Minibinder design review: LppA family lipoprotein from Oerskovia jenensis

Target sequence: MNTVFRRSVALVTGLLVAGLATGCATERSVDSMQDVKVVAEQGEELLAEVRTAIDQAVGPVTWDEMDASHFTETGEKVDGFRLARYTSANWVVQEPLIADPDRWTAALQATEATLQDHGYSTDTQILGTDKHAVVVWHDDTGRSIELGSSKATVLYFESGPQLGDPVDQ

Starting binder: MREREREKLEEAVRELSKFSPLKVEADGDILSLTVEGGRRRYYLDEGGLVFAPSSNFVKYFLELPKEEQDRIFRILDKLIE

Computed backbone of the complex, before any changes:
């Protein structure tokens, strides 16, 4: 048996999904998307805020930046724009925060509180066990923050599809 | 990478490859799991690192029966312990 919050969230999430299945996944309008470069800057600012909140909640830790950030074209085009996605570097703490449930809970609570201030849903996706877990928060524009822990703890931002370069012309 | 760790990685690749449509690759000490353009990466020499560049992996995972979800994470737990 794994962690309590994994089971509870899954049950609540199941009820909510029934109401959204028909339209939302296929019909994000271009006016809900932003320039992917602007979204990337916003994501980096948010990651820094989350790292600070975690440091304050669990005591200072050392964050290493791994796997350089990058942009990827999705192959989709909408209203004269190519769609693109930004993926941040992995921000890594070489400590298994999940091994100490009080510290792991504090990190999760600090992350969620920070993300709520930025319009992210509390209807989170939780995967894993009490030894290896991943928690994902989304906003309503397709942006996400992921915090995972096993032997190390990893935080990163992913923009979802946003506006890339204009389709020429 | 040490021989024992390489054997664990090869076993994990074999076991995880049984889950369709999951694509599983190993390159050195990096394990990559790919579903419809989503990818998750684990670095073996410093503990588990997770890199998931898209929501497709999470969506695929959540659509599996719970027993299958637990099997995948048990495989990963062995690899990254």
């Amino acid at each position: 048996m794994n962690t309590v919050f994994r089971r509870s969230v899954a049950l609540v999430t199941g009820l909510l999904v029934a109401g959204l299945a028909t339209g939302c996944a296929t019909e994000r309008s271009v006016d809900s998307m932003q320039d992917v470069k602007v979204v990337a800057e916003q994501g980096e600012e948010l990651l820094a805020e989350v790292r600070t909140a975690i440091d304050q909640a669990v005591g200072p830790v050392t964050w290493d930046e791994m796997d350089a950030s990058h942009f990827t074209e999705t192959g989709e085009k909408v209203d004269g724009f190519r769609l693109a996605r930004y993926t941040s570097a992995n921000w890594v703490v070489q400590e298994p925060l999940i091994a100490d449930p009080d510290r792991w809970t504090a990190a999760l609570q600090a992350t969620e509180a920070t993300l709520q201030d930025h319009g992210y849903s509390t209807d989170t996706q939780i995967l894993g066990t009490d030894k290896h877990a991943v928690v994902v928060w989304h906003d309503d524009t397709g942006r996400s923050i992921e915090l995972g822990s096993s032997k190390a703890t990893v935080l990163y931002f992913e923009s979802g599809p946003q506006l890339g370069d204009p389709v020429d012309q | 990478m040490r021989e024992r760790e390489r054997e664990k990685l090869e076993e994990a690749v074999r076991e995880l490859s049984k889950f369709s449509p999951l694509k599983v690759e190993a390159d050195g000490d990096i394990l990559s799991l790919t579903v419809e353009g989503g990818r998750r990466r684990y670095y073996l020499d410093e503990g588990g690192l997770v890199f998931a560049p898209s929501s497709n992996f999470v969506k695929y995972f959540l659509e599996l029966p719970k027993e299958e979800q637990d099997r995948i994470f048990r495989i990963l737990d062995k690899l990254i312990e």

All structures and outcomes here are computed by a structural model, so they are plausible but untested by experiment.

1. The first candidate is Y42->D + F51->Y + D70->G. Binder Y42 (strand 3) rests against target H132, F51 (strand 4) grazes target N90 and Y156, and D70 (helix 3) makes no lasting contact. The set is predicted to be harmful, and the starting design stays. The model cannot place this binder reliably, leaving no contacts to interpret, though glycine may destabilize the helix.

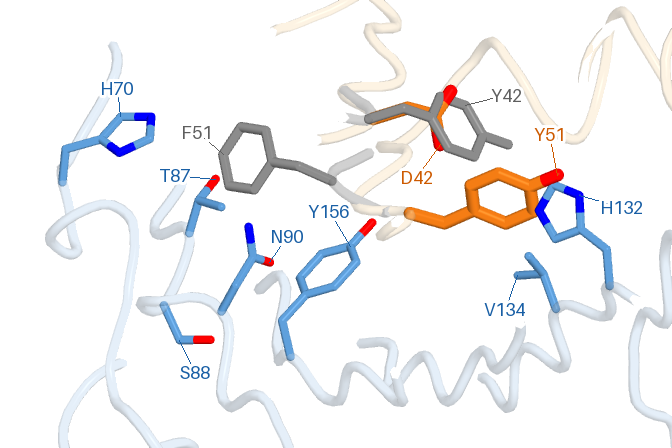
F51->Y and Y42->D near target N90, H132 and Y156, with old side chains gray, new ones orange and target residues blue. The close-ups each come from a single predicted structure, whose polar contacts are dashed; the text follows the consensus of the predictions, so the two can differ.

2. In F51->A + P53->D + L76->I, binder F51 starts by grazing target N90 and Y156, loop residue P53 brushes target T87, Y156 and E158, and L76 (helix 3) leans on target H132. Predicted to be helpful, this becomes the best design so far. A51 and D53 touch the target only lightly and I76 keeps H132, but the binder moves and its S55 gains a backbone hydrogen bond to target E158. Removing a bulky ring and a rigid proline may let it settle better.

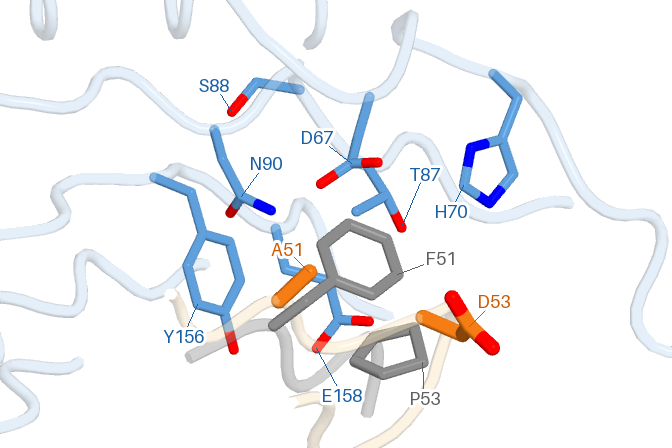
F51->A and P53->D beside target N90, Y156 and E158.

3. Next comes R39->S + S54->P + I80->V. Binder R39 (strand 3) has no regular partner, S54 (helix 2) skims target E158, and I80 (helix 3) makes a backbone hydrogen bond to target K151. The prediction is harmful, and candidate 2 stays. V80 keeps its bond, but binder S55 loses target E158 and binder I76 leaves target H132. Proline may distort the backbone next to S55.

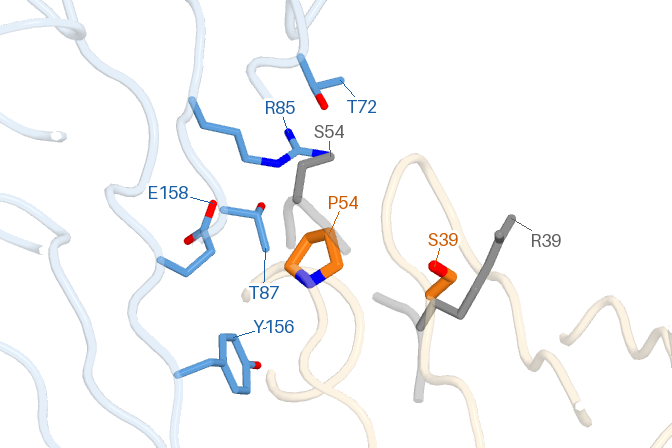
S54->P and R39->S, shown with target T87, Y156 and E158.

4. D53->R + V58->G + D70->S alters binder D53, which brushes target T87 and E158, V58 (helix 2), which nestles against target Q125, L127 and V136, and the uninvolved D70. The swaps are predicted to be very harmful and are dropped. R53 meets target N90 in a shifted complex, while G58 holds nothing. Glycine probably both empties a hydrophobic contact and loosens the helix.

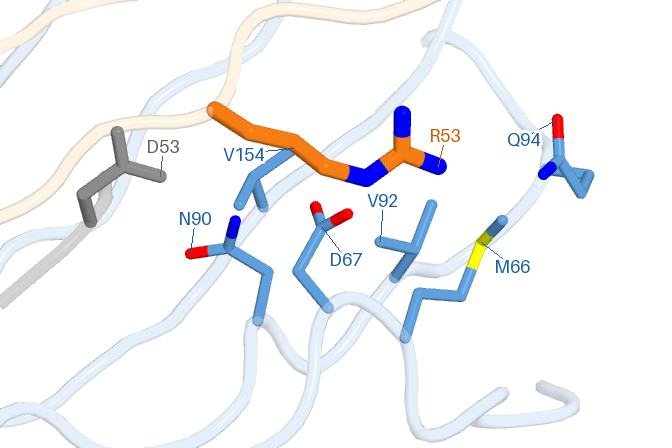
D53->R near target D67 and N90, with the old binder overlaid on the new pose.

5. With A51->Y + L62->F + F73->Y, the starting points are binder A51, glancing off target D67 and N90, L62 (helix 2), against target Q125 and L127, and F73 (helix 3), covering target L127, G128 and H132. This candidate is set aside as predicted to be harmful. F62 and Y73 keep those partners, and Y51 reaches target V92, A152 and V154. The added bulk may be what displaces the binder, costing hydrogen bonds to target H132 and E158 and bringing binder D53 near the like charge of target D67.

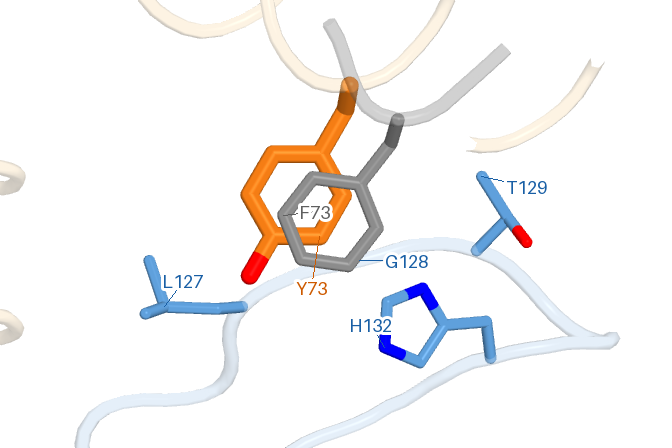
F73->Y beside target L127, G128, T129 and H132.

6. This candidate combines L49->V + V58->W + K59->L + D77->N. Binder L49 (strand 4) contacts target M66, V92 and V154, V58 sits on the target's L127 patch, K59 (helix 2) grazes target Q125, and D77 (helix 3) hydrogen-bonds to target T129 and H132. The model predicts harm, so candidate 2 remains. V49 loses M66, L59 loses Q125, and N77 bonds only to H132. W58 moves to target V134 and E146, suggesting that tryptophan is too large for valine's place.

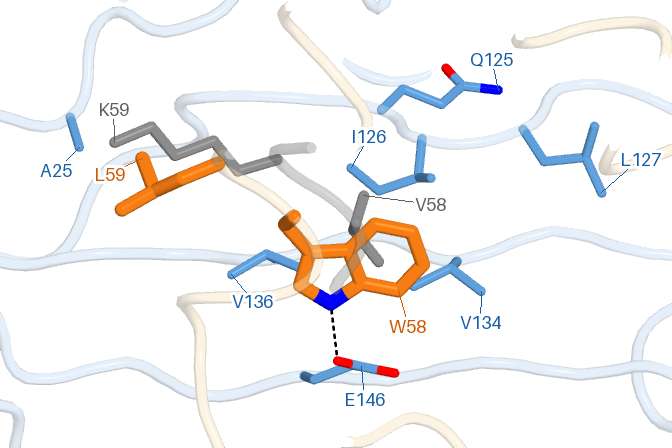
V58->W and K59->L with target Q125, L127, V134 and E146.

7. Before D53->H + S54->K + I80->Y, binder D53 and S54 lightly touch target E158, and I80 bonds through its backbone to target K151. These swaps are predicted to be harmful and are not kept. K54 gains a backbone hydrogen bond to target Y156 and Y80 lies against K151, but binder V58 and F61 both come away from target L127. The new contacts apparently cannot repay that hydrophobic loss.

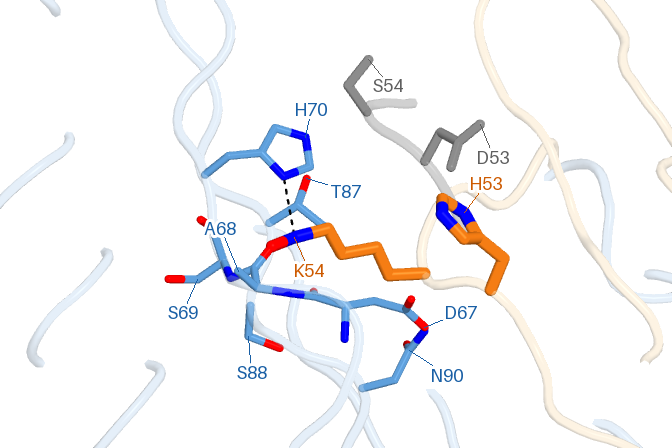
S54->K and D53->H near target D67 and N90, with the old binder overlaid on the new pose.

8. In G47->K + V58->R + F61->V + I76->R, binder G47 (strand 4) pairs backbone to backbone with target K151 and A152, V58 and F61 (helix 2) share target L127, and I76 meets target H132. The result is predicted to be severely harmful and is discarded. No dependable complex emerges. Putting charges at hydrophobic contacts is a plausible cause, though shrinking F61 or crowding position 47 could also matter.

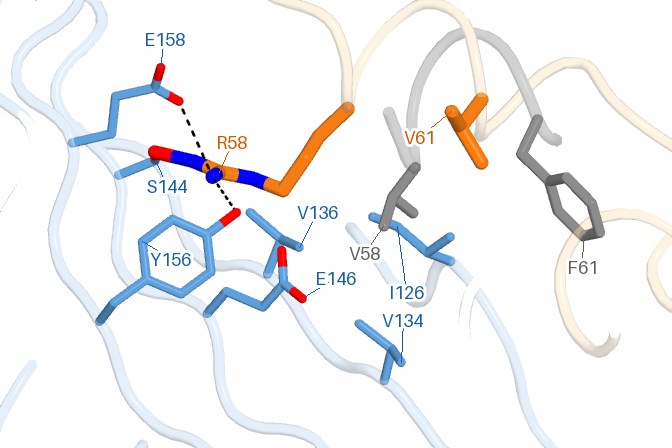
V58->R and F61->V with target V134, V136 and E146.

9. Y42->H + Y43->H + L49->M + I80->L replaces the binder's strand 3 tyrosines, hydrogen-bonded to target H132 and D67 respectively, along with L49, on target M66, V92 and V154, and I80, bonded to target K151. The predicted effect is harmful, leaving candidate 2 in place. H43 and L80 keep their bonds, H42 disengages, and M49 moves to target H132, V134 and G148. Binder D53 gains a salt bridge to target R85, but weaker helix packing at target V136 and H132 may outweigh it.

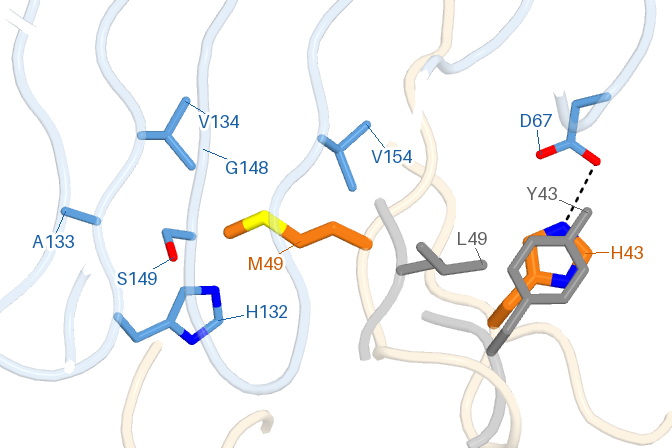
L49->M and Y43->H with target D67, H132, V134 and G148.

10. Next is R39->S + R40->L + G48->T + F73->N. Binder R39 is free, R40 (strand 3) touches target V134 and forms a salt bridge with target E146, G48 (strand 4) skims target S150, and F73 covers target L127, G128 and H132. Together they are predicted to be helpful, giving a new best design so far. N73 hydrogen-bonds to H132 and the G128 backbone, while binder F57 takes up L127 as the complex rearranges. A small amide may suit this polar edge better than a ring. The gain comes despite losing the salt bridge and the hydrogen bonds of binder Y42 and Y43.

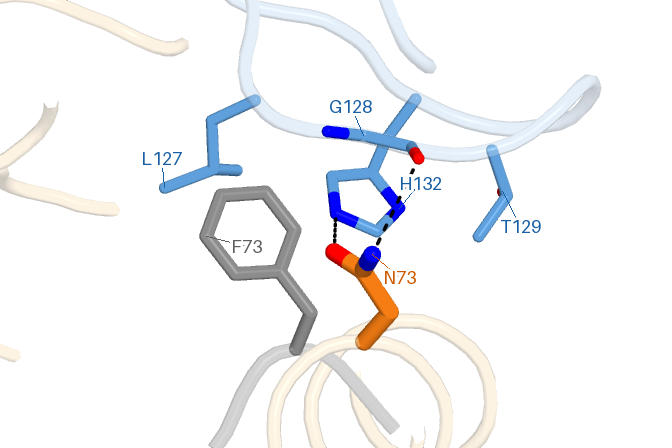
F73->N among target L127, G128, T129 and H132.

11. For L49->I + S55->V + I80->M, binder L49 now only brushes target S150 and V154, S55 (helix 2) meets target H138, and I80 touches target H132 and bonds to target K151. The candidate is predicted to be harmful, so candidate 10 stays. I49 gains target H132 and V134, and V55 keeps H138, but M80 makes only faint contact and binder N73 loses its bond to H132. A looser hold by helix 3 is the likely cost.

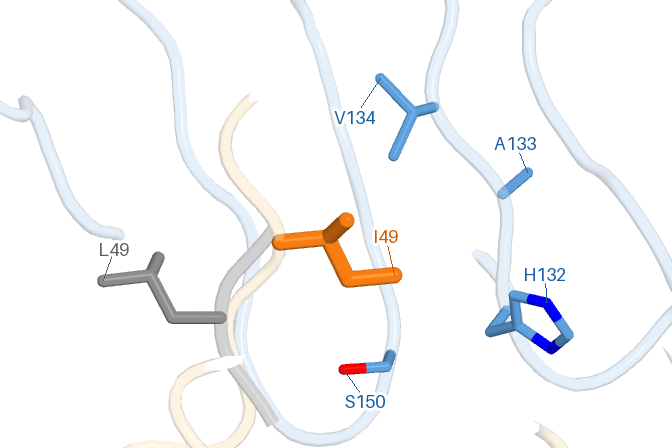
L49->I beside target H132 and V134, with the old binder overlaid on the new pose.

12. V50->W + A52->S + S55->L changes binder V50 (strand 4), which grazes target E146 and V154, A52, whose backbone bonds to target Y156, and S55, against target H138. The model predicts a helpful effect, and this is now the best design so far. S52 makes only light contact, but W50 spreads across target N90, V154 and Y156, and L55 spans target V136 and H138. The larger side chains probably bury more of the target's sheet.

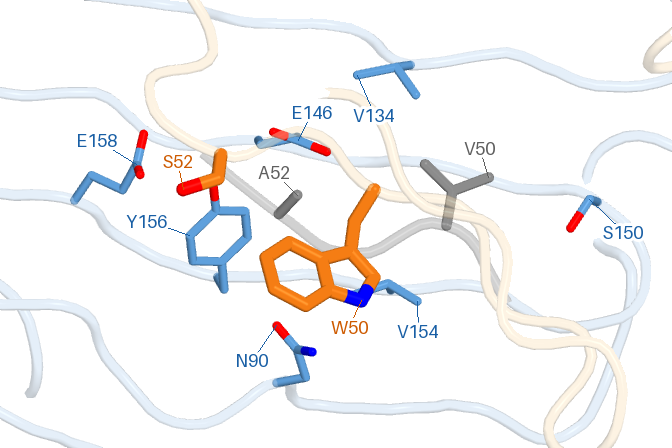
V50->W and A52->S with target N90, V154, Y156 and E158.

13. In T48->A + A51->P + D53->L, binder T48 rests on target V92 and V154, the A51 backbone hydrogen-bonds to target E146 and Y156, and D53 has a salt bridge to target R85 and a backbone bond to target E158. The prediction is strongly harmful, and candidate 12 is kept. All those contacts go as the binder slides, with P51 landing on target V134 and L53 on target V136 and E146. Proline cannot donate a backbone hydrogen bond, which may upset the strand's placement.

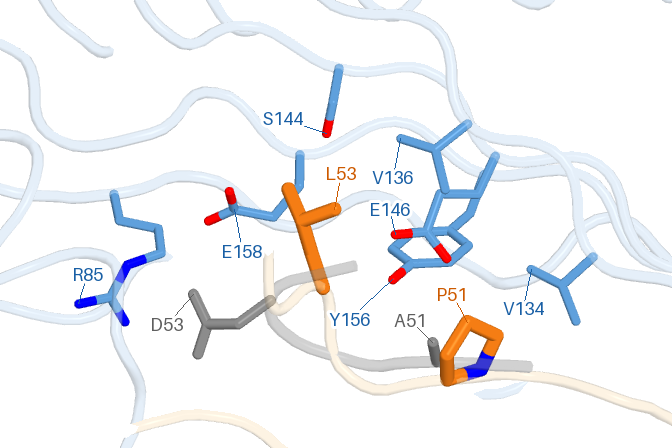
D53->L and A51->P with target R85, V134, E146 and Y156.

14. R2->S + E36->K + Y60->N concerns binder loop residues R2 and E36 and helix 2 residue Y60, none in sustained contact with the target. The trio is predicted to be helpful and is carried forward. The new residues also stay clear of the target, so contacts do not explain the gain.

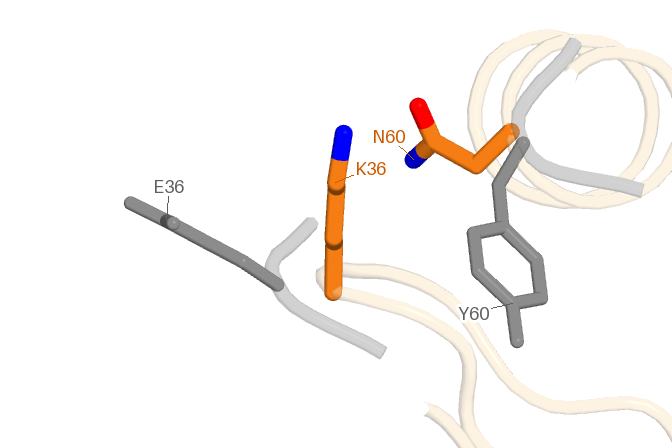
E36->K and Y60->N, with no target residue close enough to draw.

15. In L40->F + Y42->T + D77->N, binder L40 grazes target L127 and V134, Y42 grazes target S150 and K151, and D77 hydrogen-bonds to target T129 and H132 beside target K131. Predicted to be very harmful, the swaps are dropped. The binder finds no trustworthy placement. D77->N also appears in candidate 6, so the carboxylate may matter, but it is never changed alone.

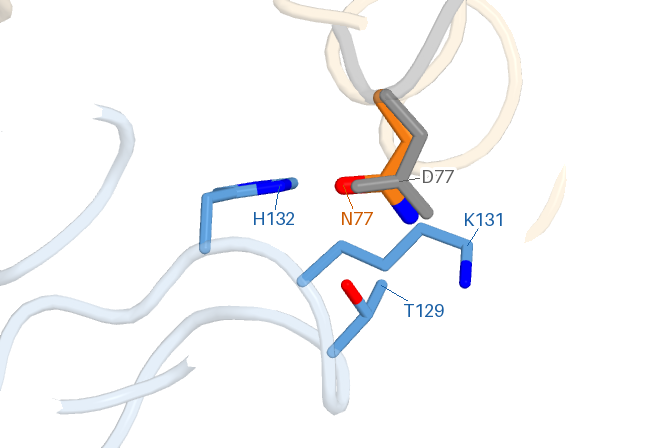
D77->N near target T129, K131 and H132, with the variant overlaid on the earlier pose.

The overall best is candidate 14, which also carries the swaps of candidates 2, 10 and 12. It is predicted to be far better than the start, with a confidently modelled interface.

Final binder: MSEREREKLEEAVRELSKFSPLKVEADGDILSLTVKGGSLRYYLDEGTLWASDSLNFVKNFLELPKEEQDRINRIIDKLIE

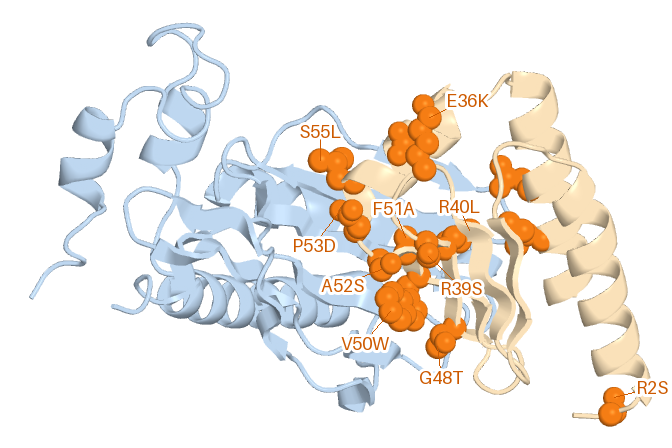
The final complex, with the target pale blue, the binder pale orange and side chains that differ from the start as orange spheres.

Because swaps always come in groups, preferences at single positions are inferences. On binder strand 4, the predictions favor G47 pairing with the backbone of target K151 and A152, T48 against target V92 and V154, and L49 against target H132 and V134. They favor a large aromatic at 50, over target N90, V154 and Y156, and a small residue at 51 whose backbone can bond to target E146 and Y156. Binder D53 and S54 add hydrogen bonds to target E158.

On helix 2, the predictions favor hydrophobic side chains: L55 at target V136 and H138, and F57, a compact V58 and F61 around target L127. On helix 3, they favor polar N73 and D77 bonding at the target's T129 and H132 loop, with I76 and I80 against H132 and I80 also reaching target K151.

They weigh against glycine, tryptophan or arginine at binder position 58, proline at 51 or 54, tyrosine at 51, and replacing D77 or I80.